Client: My target is a bacterial D-aminoacyl-tRNA deacylase: MRALVQRVANASVTVNGEETGAIEGGLLVLLGVRTGDTAQEADWIADKIAALRVFPDETGRMNLSLADTGRDALVVSQFTLYGSLKKGTRPSFSSAAAPQEAEALYERVVARLADTLGRPVPTGRFGAHMDVRLLNDGPVTLLLEREASGAA

The starting design is a 91-residue minibinder: GELTLTAEVVVDPNDPKDVLVVVTLEDENGKQETVSLPATPNGLADAEDLLADFASDDDYEVEVDLEVEFEDPDDPASGSVTASVRRRPKR

The predicted pose of the binder on its target:
Amino acid sequence: MRALVQRVANASVTVNGEETGAIEGGLLVLLGVRTGDTAQEADWIADKIAALRVFPDETGRMNLSLADTGRDALVVSQFTLYGSLKKGTRPSFSSAAAPQEAEALYERVVARLADTLGRPVPTGRFGAHMDVRLLNDGPVTLLLEREASGAA
Amino acid sequence: GELTLTAEVVVDPNDPKDVLVVVTLEDENGKQETVSLPATPNGLADAEDLLADFASDDDYEVEVDLEVEFEDPDDPASGSVTASVRRRPKR
């Protein structure tokens, strides 16, 4: 499972001109689900996002988490994080999980993150064409990856 | 266990004044973090702390050291990064 995490001054998602989710200062999370991912990978990714110490403290050093600051995460499904360019300039997505499997684990990440933060987590719309707007604050960009053990 | 650390200096092609450090830390358990931060003293220190926090657990403390050097201070593309990682038992 992959999470591309960006610290943002603001972010939002619209689908057909309707806003599905928005945050002010916080984390934009683009979530990709791999074939063979389980609940263990989803829970680990959710817990890491909640605990990331990427917000500045009074000294200007990155030391505070979402929980420490009361800031929000915006979670957006992004299967193209498993895009492979080994064969040329056209991406292959053979490692991305099937939509039904991916949606179930995506919903699990959102639910666990909301439970850990004690508040609802804004989202995009799974499987829709989404217009994602963001202002990266830094820039600060992290790619988190957790692979299931065993044969991939 | 083995920790793999890779690091590079990247110049933003849309703004050549923006110099980033891109660092990847991977462990033997399939955990990986890549950070992209400004190639500044604070950006390097924050990258070290993020990677150390990511890779540390109940059994091990991880320390990451990053150093950026420019052969030509007027040329961002002359930048290189030296990176090291150390894992130490907590017990």
């Amino acid at each position: 499972m992959r999470a591309l995490v960006q610290r943002v001054a603001n972010a939002s998602v619209t689908v057909n001109g309707e806003e599905t989710g928005a945050i002010e200062g916080g984390l934009l999370v683009l979530l990709g689900v791999r074939t063979g991912d389980t609940a263990q990978e989803a829970d680990w990714i959710a817990d890491k996002i909640a605990a990331l110490r990427v917000f500045p403290d009074e000294t200007g050093r990155m030391n505070l988490s979402l929980a420490d600051t009361g800031r929000d995460a915006l979670v957006v499904s992004q299967f193209t994080l498993y895009g492979s360019l080994k064969k040329g300039t056209r991406p292959s997505f053979s490692s991305a999980a099937a939509p039904q499997e991916a949606e179930a684990l995506y919903e699990r990440v959102v639910a666990r993150l909301a439970d850990t933060l004690g508040r609802p987590v804004p989202t995009g719309r799974f499987g829709a064409h989404m217009d994602v707007r963001l202002l990266n604050d830094g820039p600060v960009t992290l790619l988190l990856e957790r692979e299931a053990s065993g044969a991939a | 266990g083995e920790l793999t650390l890779t690091a590079e200096v990247v110049v933003d092609p849309n703004d050549p004044k923006d110099v980033l450090v891109v660092v990847t830390l991977e462990d033997e358990n399939g955990k990986q973090e890549t950070v992209s931060l400004p190639a500044t003293p604070n950006g390097l220190a924050d990258a070290e702390d993020l990677l150390a926090d990511f890779a540390s657990d109940d059994d091990y403390e991880v320390e990451v050291d990053l150093e950026v050097e420019f052969e030509d201070p007027d040329d961002p593309a002359s930048g290189s990064v030296t990176a090291s990682v150390r894992r130490r038992p907590k017990r």

How does it sit on the target?

Consultant: The predictions cannot place it reliably. Every structure here is computed rather than measured, as is each verdict on whether a mutation helps binding, hurts it or leaves it alone.

Client: With the start as incumbent, how does the binder fare with N29→K + D46→Q, in a loop and the first helix?

Consultant: It ranks lower. The loop gains a positive charge and the helix loses a negative one, but without a dependable pose, contacts cannot explain the drop.

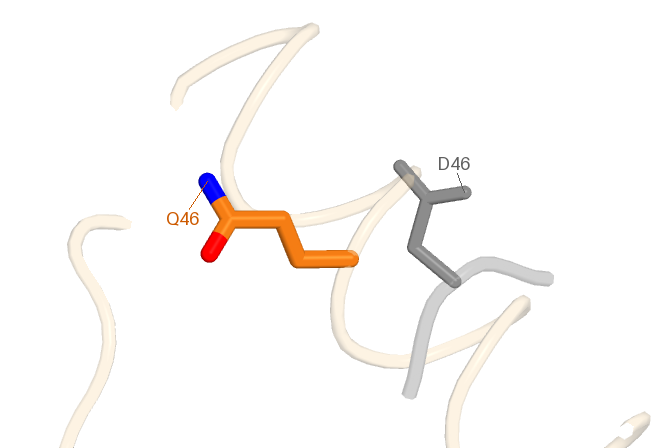
D46→Q, with the old binder overlaid on the new pose, the old side chain gray and the new orange; target residues, blue in close-ups, are too distant to appear. These views use one predicted model apiece and draw its polar contacts as dashes; the text counts only contacts that most of the models share.

Client: What about Q32→K + P38→Y, in the third strand?

Consultant: This candidate scores below the start. It adds a charge and replaces a rigid proline with an aromatic residue. Its placement is uncertain, and neither mutation can be singled out.

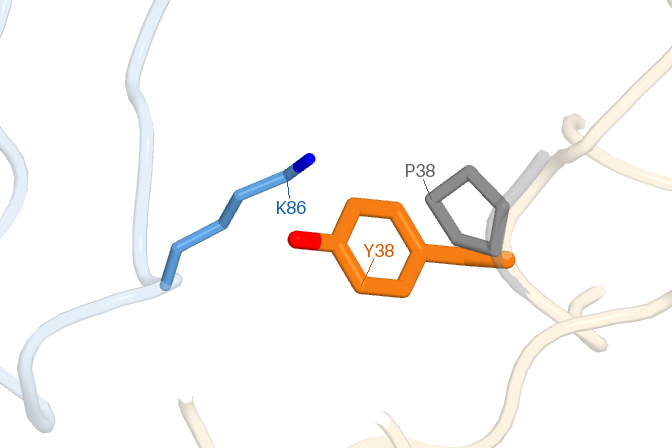
P38→Y with target K86, the old binder overlaid on the new pose.

Client: And K31→E, on the same strand?

Consultant: It ranks about level, so the start stays. The binder does now have a defined pose, in which E31 hydrogen-bonds to target W44, forms a salt bridge with target R146 and rests against both. An acid complements that arginine, which lysine would tend to repel.

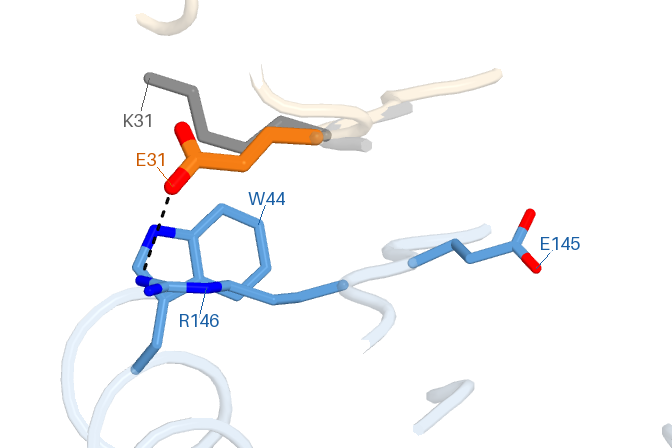
K31→E with target W44, E145 and R146.

Client: What does the loop mutation D18→R do?

Consultant: Predicted binding is essentially unchanged, and the mutation is not kept. The arginine only grazes target G138 and P139, perhaps too lightly to matter here.

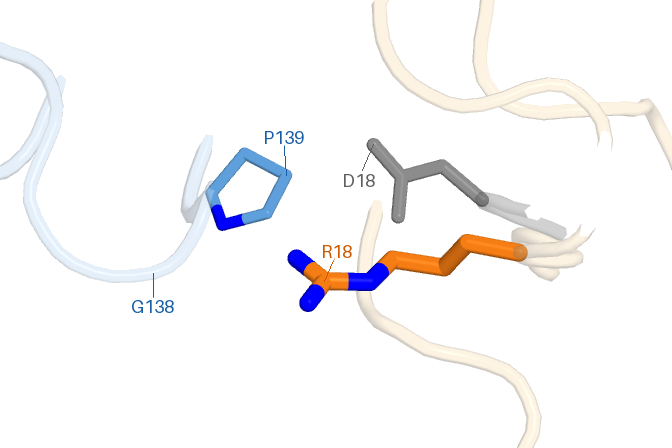
D18→R with target G138 and P139.

Client: How about N42→D + Y60→D, in the first helix and fourth strand?

Consultant: The pair is predicted to impair binding. Acids replace an amide and an aromatic ring, but no trustworthy pose shows why that hurts.

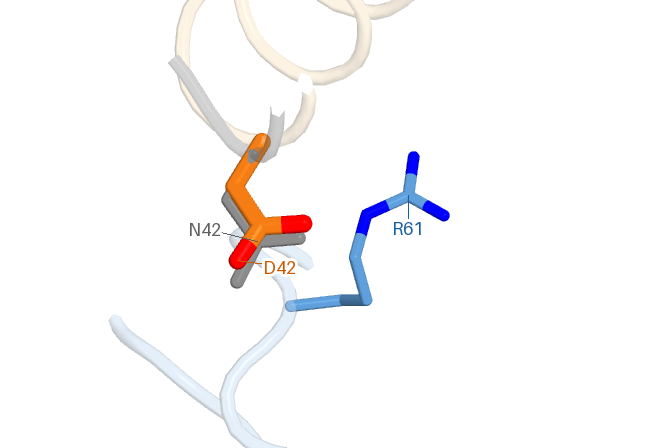
N42→D with target R61.

Client: And L50→A, in that helix?

Consultant: The modelled interaction gets weaker. Alanine removes most of a hydrophobic side chain, which may cost packing, though the binder's position is unresolved.

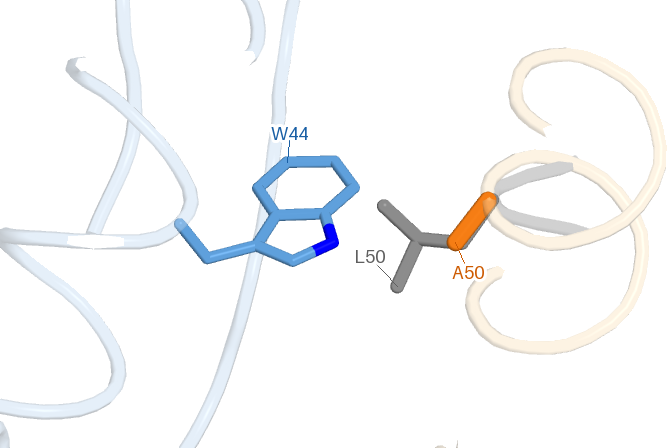
L50→A with target W44, the old binder overlaid on the new pose.

Client: Back on the third strand, what of L37→Y + P38→I?

Consultant: That ranks below the incumbent. Both side chains grow, but this candidate has no settled placement from which to read a cause.

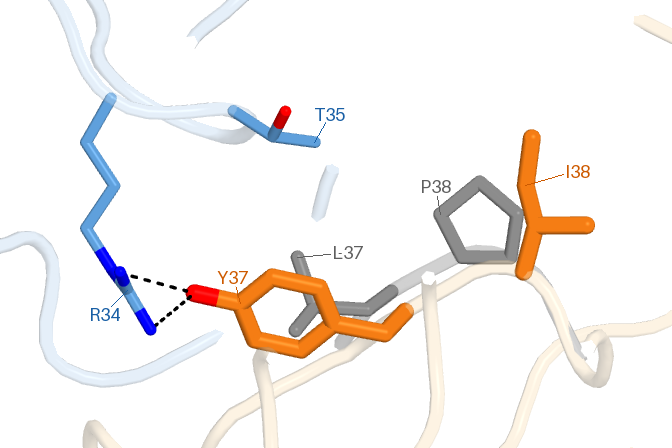
L37→Y + P38→I with target R34 and T35, the old binder overlaid on the new pose.

Client: And Q32→N + L37→W?

Consultant: It also scores below the start. The amide shortens and leucine gives way to a bulky indole, again with no reliable contacts to interpret.

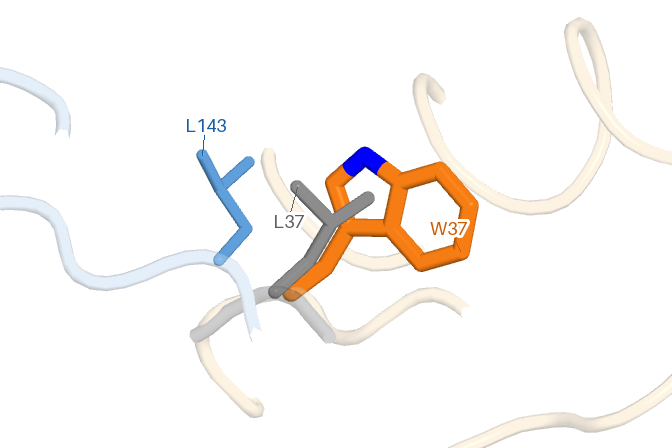
L37→W with target L143, the old binder overlaid on the new pose.

Client: What happens with K31→E + Q32→K?

Consultant: It ranks higher and becomes the incumbent. Binder E31 again engages target W44 and R146, while K32 lies against target E145, their backbones hydrogen-bonded. Since K31→E alone ranks level, lysine appears to add something in its company, plausibly by putting a positive charge near E145.

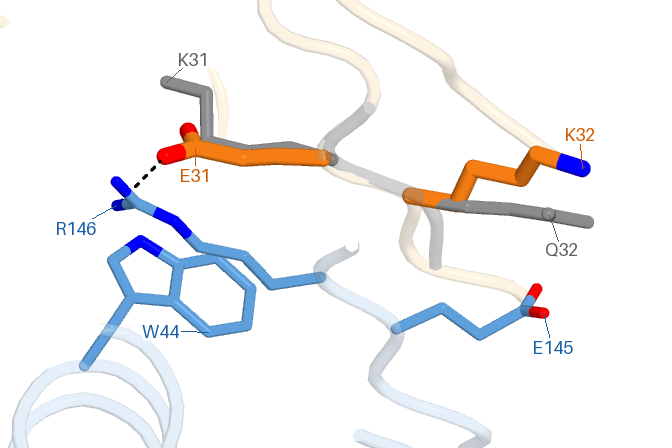
K31→E + Q32→K with target W44, E145 and R146.

Client: From there, what about K32→L + T34→M, along the same strand?

Consultant: The ranking hardly moves, and the incumbent stays. Binder positions 32 and 34 keep their backbone hydrogen bonds to target E145 and L143, respectively, as such bonds need no particular side chain. M34 adds packing against L143, and binder G30 gains a backbone bond to target E147, without evident net benefit.

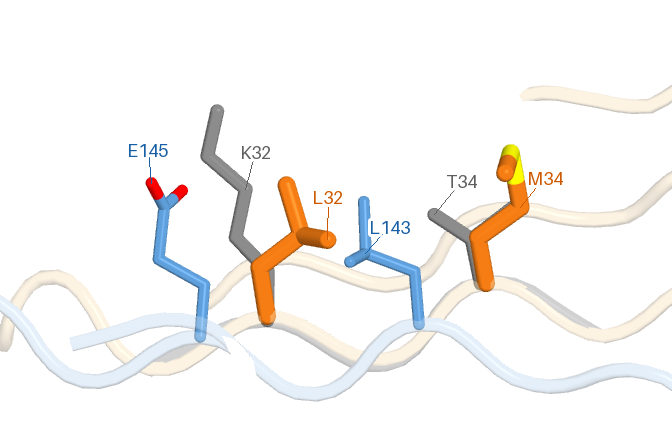
K32→L + T34→M with target L143 and E145.

Client: And E33→L, between those positions?

Consultant: The modelled interaction gets much stronger, making this the incumbent. Glutamate lies against target L142 and L144, and leucine keeps those partners, probably matching their greasy surface without the cost of burying a charge. Binder F54 also gains contact with L144.

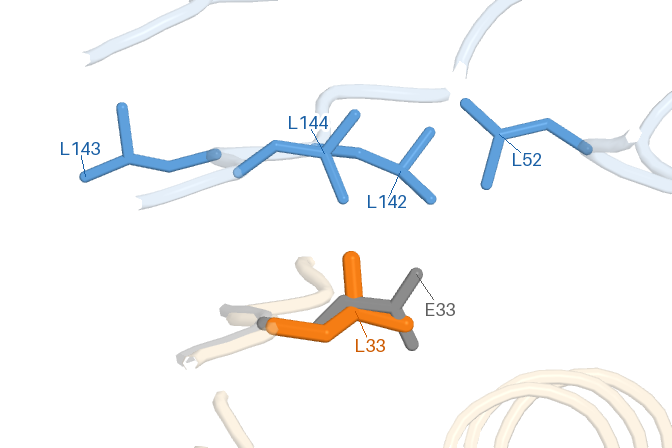
E33→L with target L52, L142, L143 and L144.

Client: How does K32→Y + D49→Q, in strand and helix, compare?

Consultant: It scores far below the incumbent. Binder Y32 keeps the contacts with target E145 and reaches E147, which also bonds to binder G30 through the backbone. But D49's salt bridge to target R61 disappears, and Q49 finds no lasting partner. That loss is the likelier cause, although the mutations are not separated.

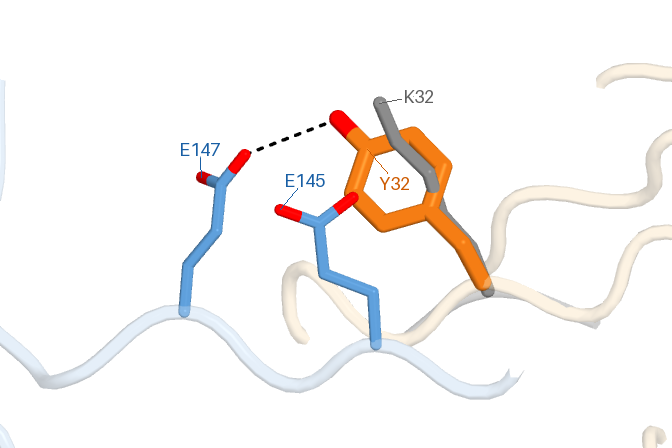
K32→Y with target E145 and E147.

Client: What about L37→I + L50→K, also in strand and helix?

Consultant: Predicted binding holds about steady, and neither is carried forward. Binder I37 keeps target V140 but loses M62. K50 gives up target V54, still touches M62 and hydrogen-bonds to the backbones of R53 and M62, though close to R53's positive charge. Binder P38 gains target P139, while F54 loses target K48. The gains and losses may cancel.

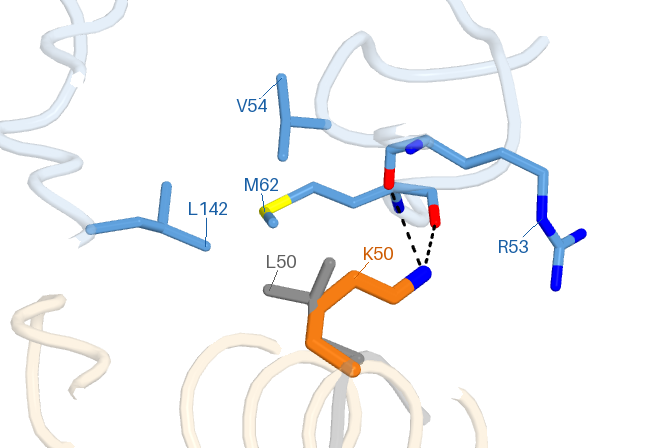
L50→K with target R53, V54, M62 and L142.

Client: And F54→G, further along the helix?

Consultant: This is predicted to impair binding severely. The binder's phenylalanine nestles against target W44, K48 and L144, whereas glycine offers only a backbone hydrogen bond to K48. Losing the ring probably uncovers that patch, and glycine may also loosen the helix. F54 stays.

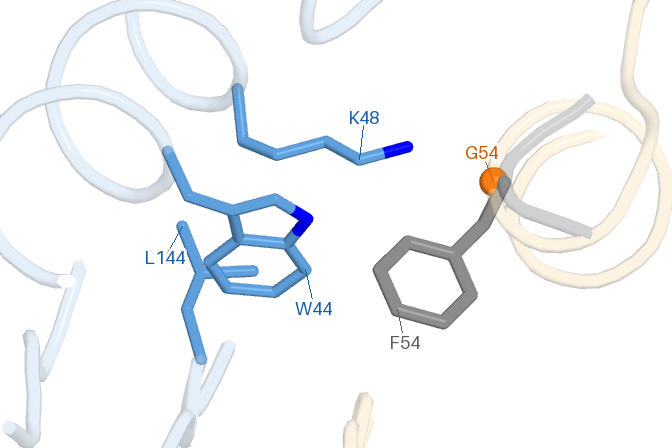
F54→G with target W44, K48 and L144.

Client: What does T34→E + N42→A do?

Consultant: The candidate ranks lower and is set aside. On the strand, E34 preserves the backbone bond to target L143, but binder K32 stops packing against target E145. In the helix, A42 loses a glancing contact with target R61. These small shifts do not establish which mutation is responsible.

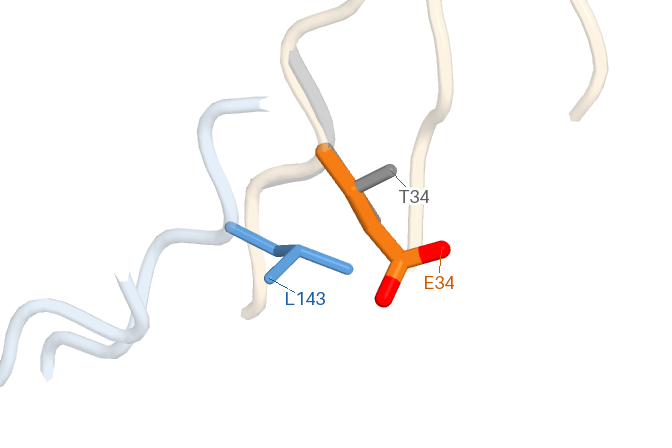
T34→E with target L143.

Client: And D18→R + D57→N, both in loops?

Consultant: Together they are predicted to improve binding, and both are kept. Unlike D18, binder R18 settles against target P139, as does binder P38. Position 57 has no persistent target contact before or after. The added packing may help, but D18→R alone is neutral on the starting design, so the credit stays with the pair.

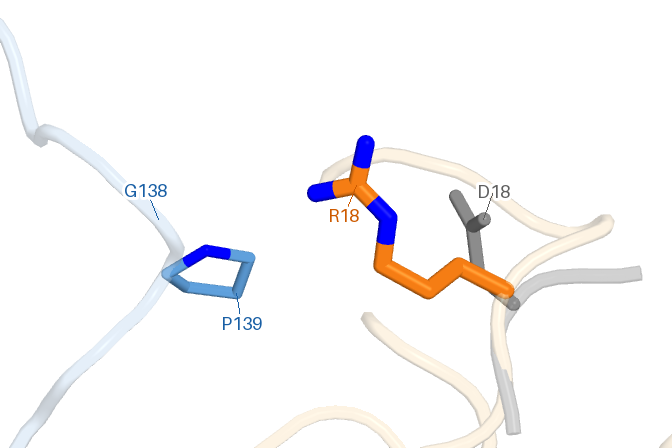
D18→R with target G138 and P139.

Client: Which design ranks highest overall?

Consultant: The one carrying D18→R + K31→E + Q32→K + E33→L + D57→N, which scores far above the start and has a confidently predicted interface: GELTLTAEVVVDPNDPKRVLVVVTLEDENGEKLTVSLPATPNGLADAEDLLADFASNDDYEVEVDLEVEFEDPDDPASGSVTASVRRRPKR

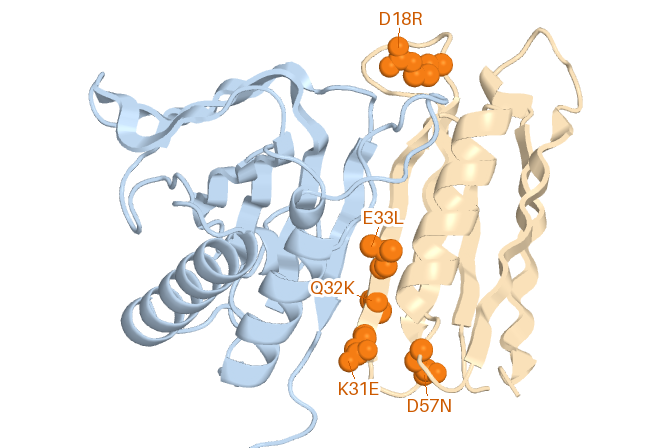
The whole final complex, with the target pale blue, the binder pale orange and side chains that differ from the start as orange spheres.

Client: So what does this target want from a binder?

Consultant: The predictions favor a strand paired with the target's own, with binder K32, T34 and S36 making backbone bonds to target E145, L143 and T141. Between them, hydrophobic L33, V35 and L37 cover target L144, L142 and V140, and leucine at 33 has the clearest support. An acid at binder 31 meets target W44 and R146. K32 forms a salt bridge with target E145 in the final design, although leucine is tolerated there alongside T34→M.

From the binder's helix, they favor a large hydrophobic ring at 54 against target W44, K48 and L144, acids at 46 and 49 for target R61, and a long side chain at 50 against target M62. Binder R18 and P38 extend the interface to target P139.

They argue against an acid at binder 33 and against stripping the side chain from 54 or, less clearly, 50. Neutralizing D46 or D49 also looks risky, though that evidence comes only from paired mutations.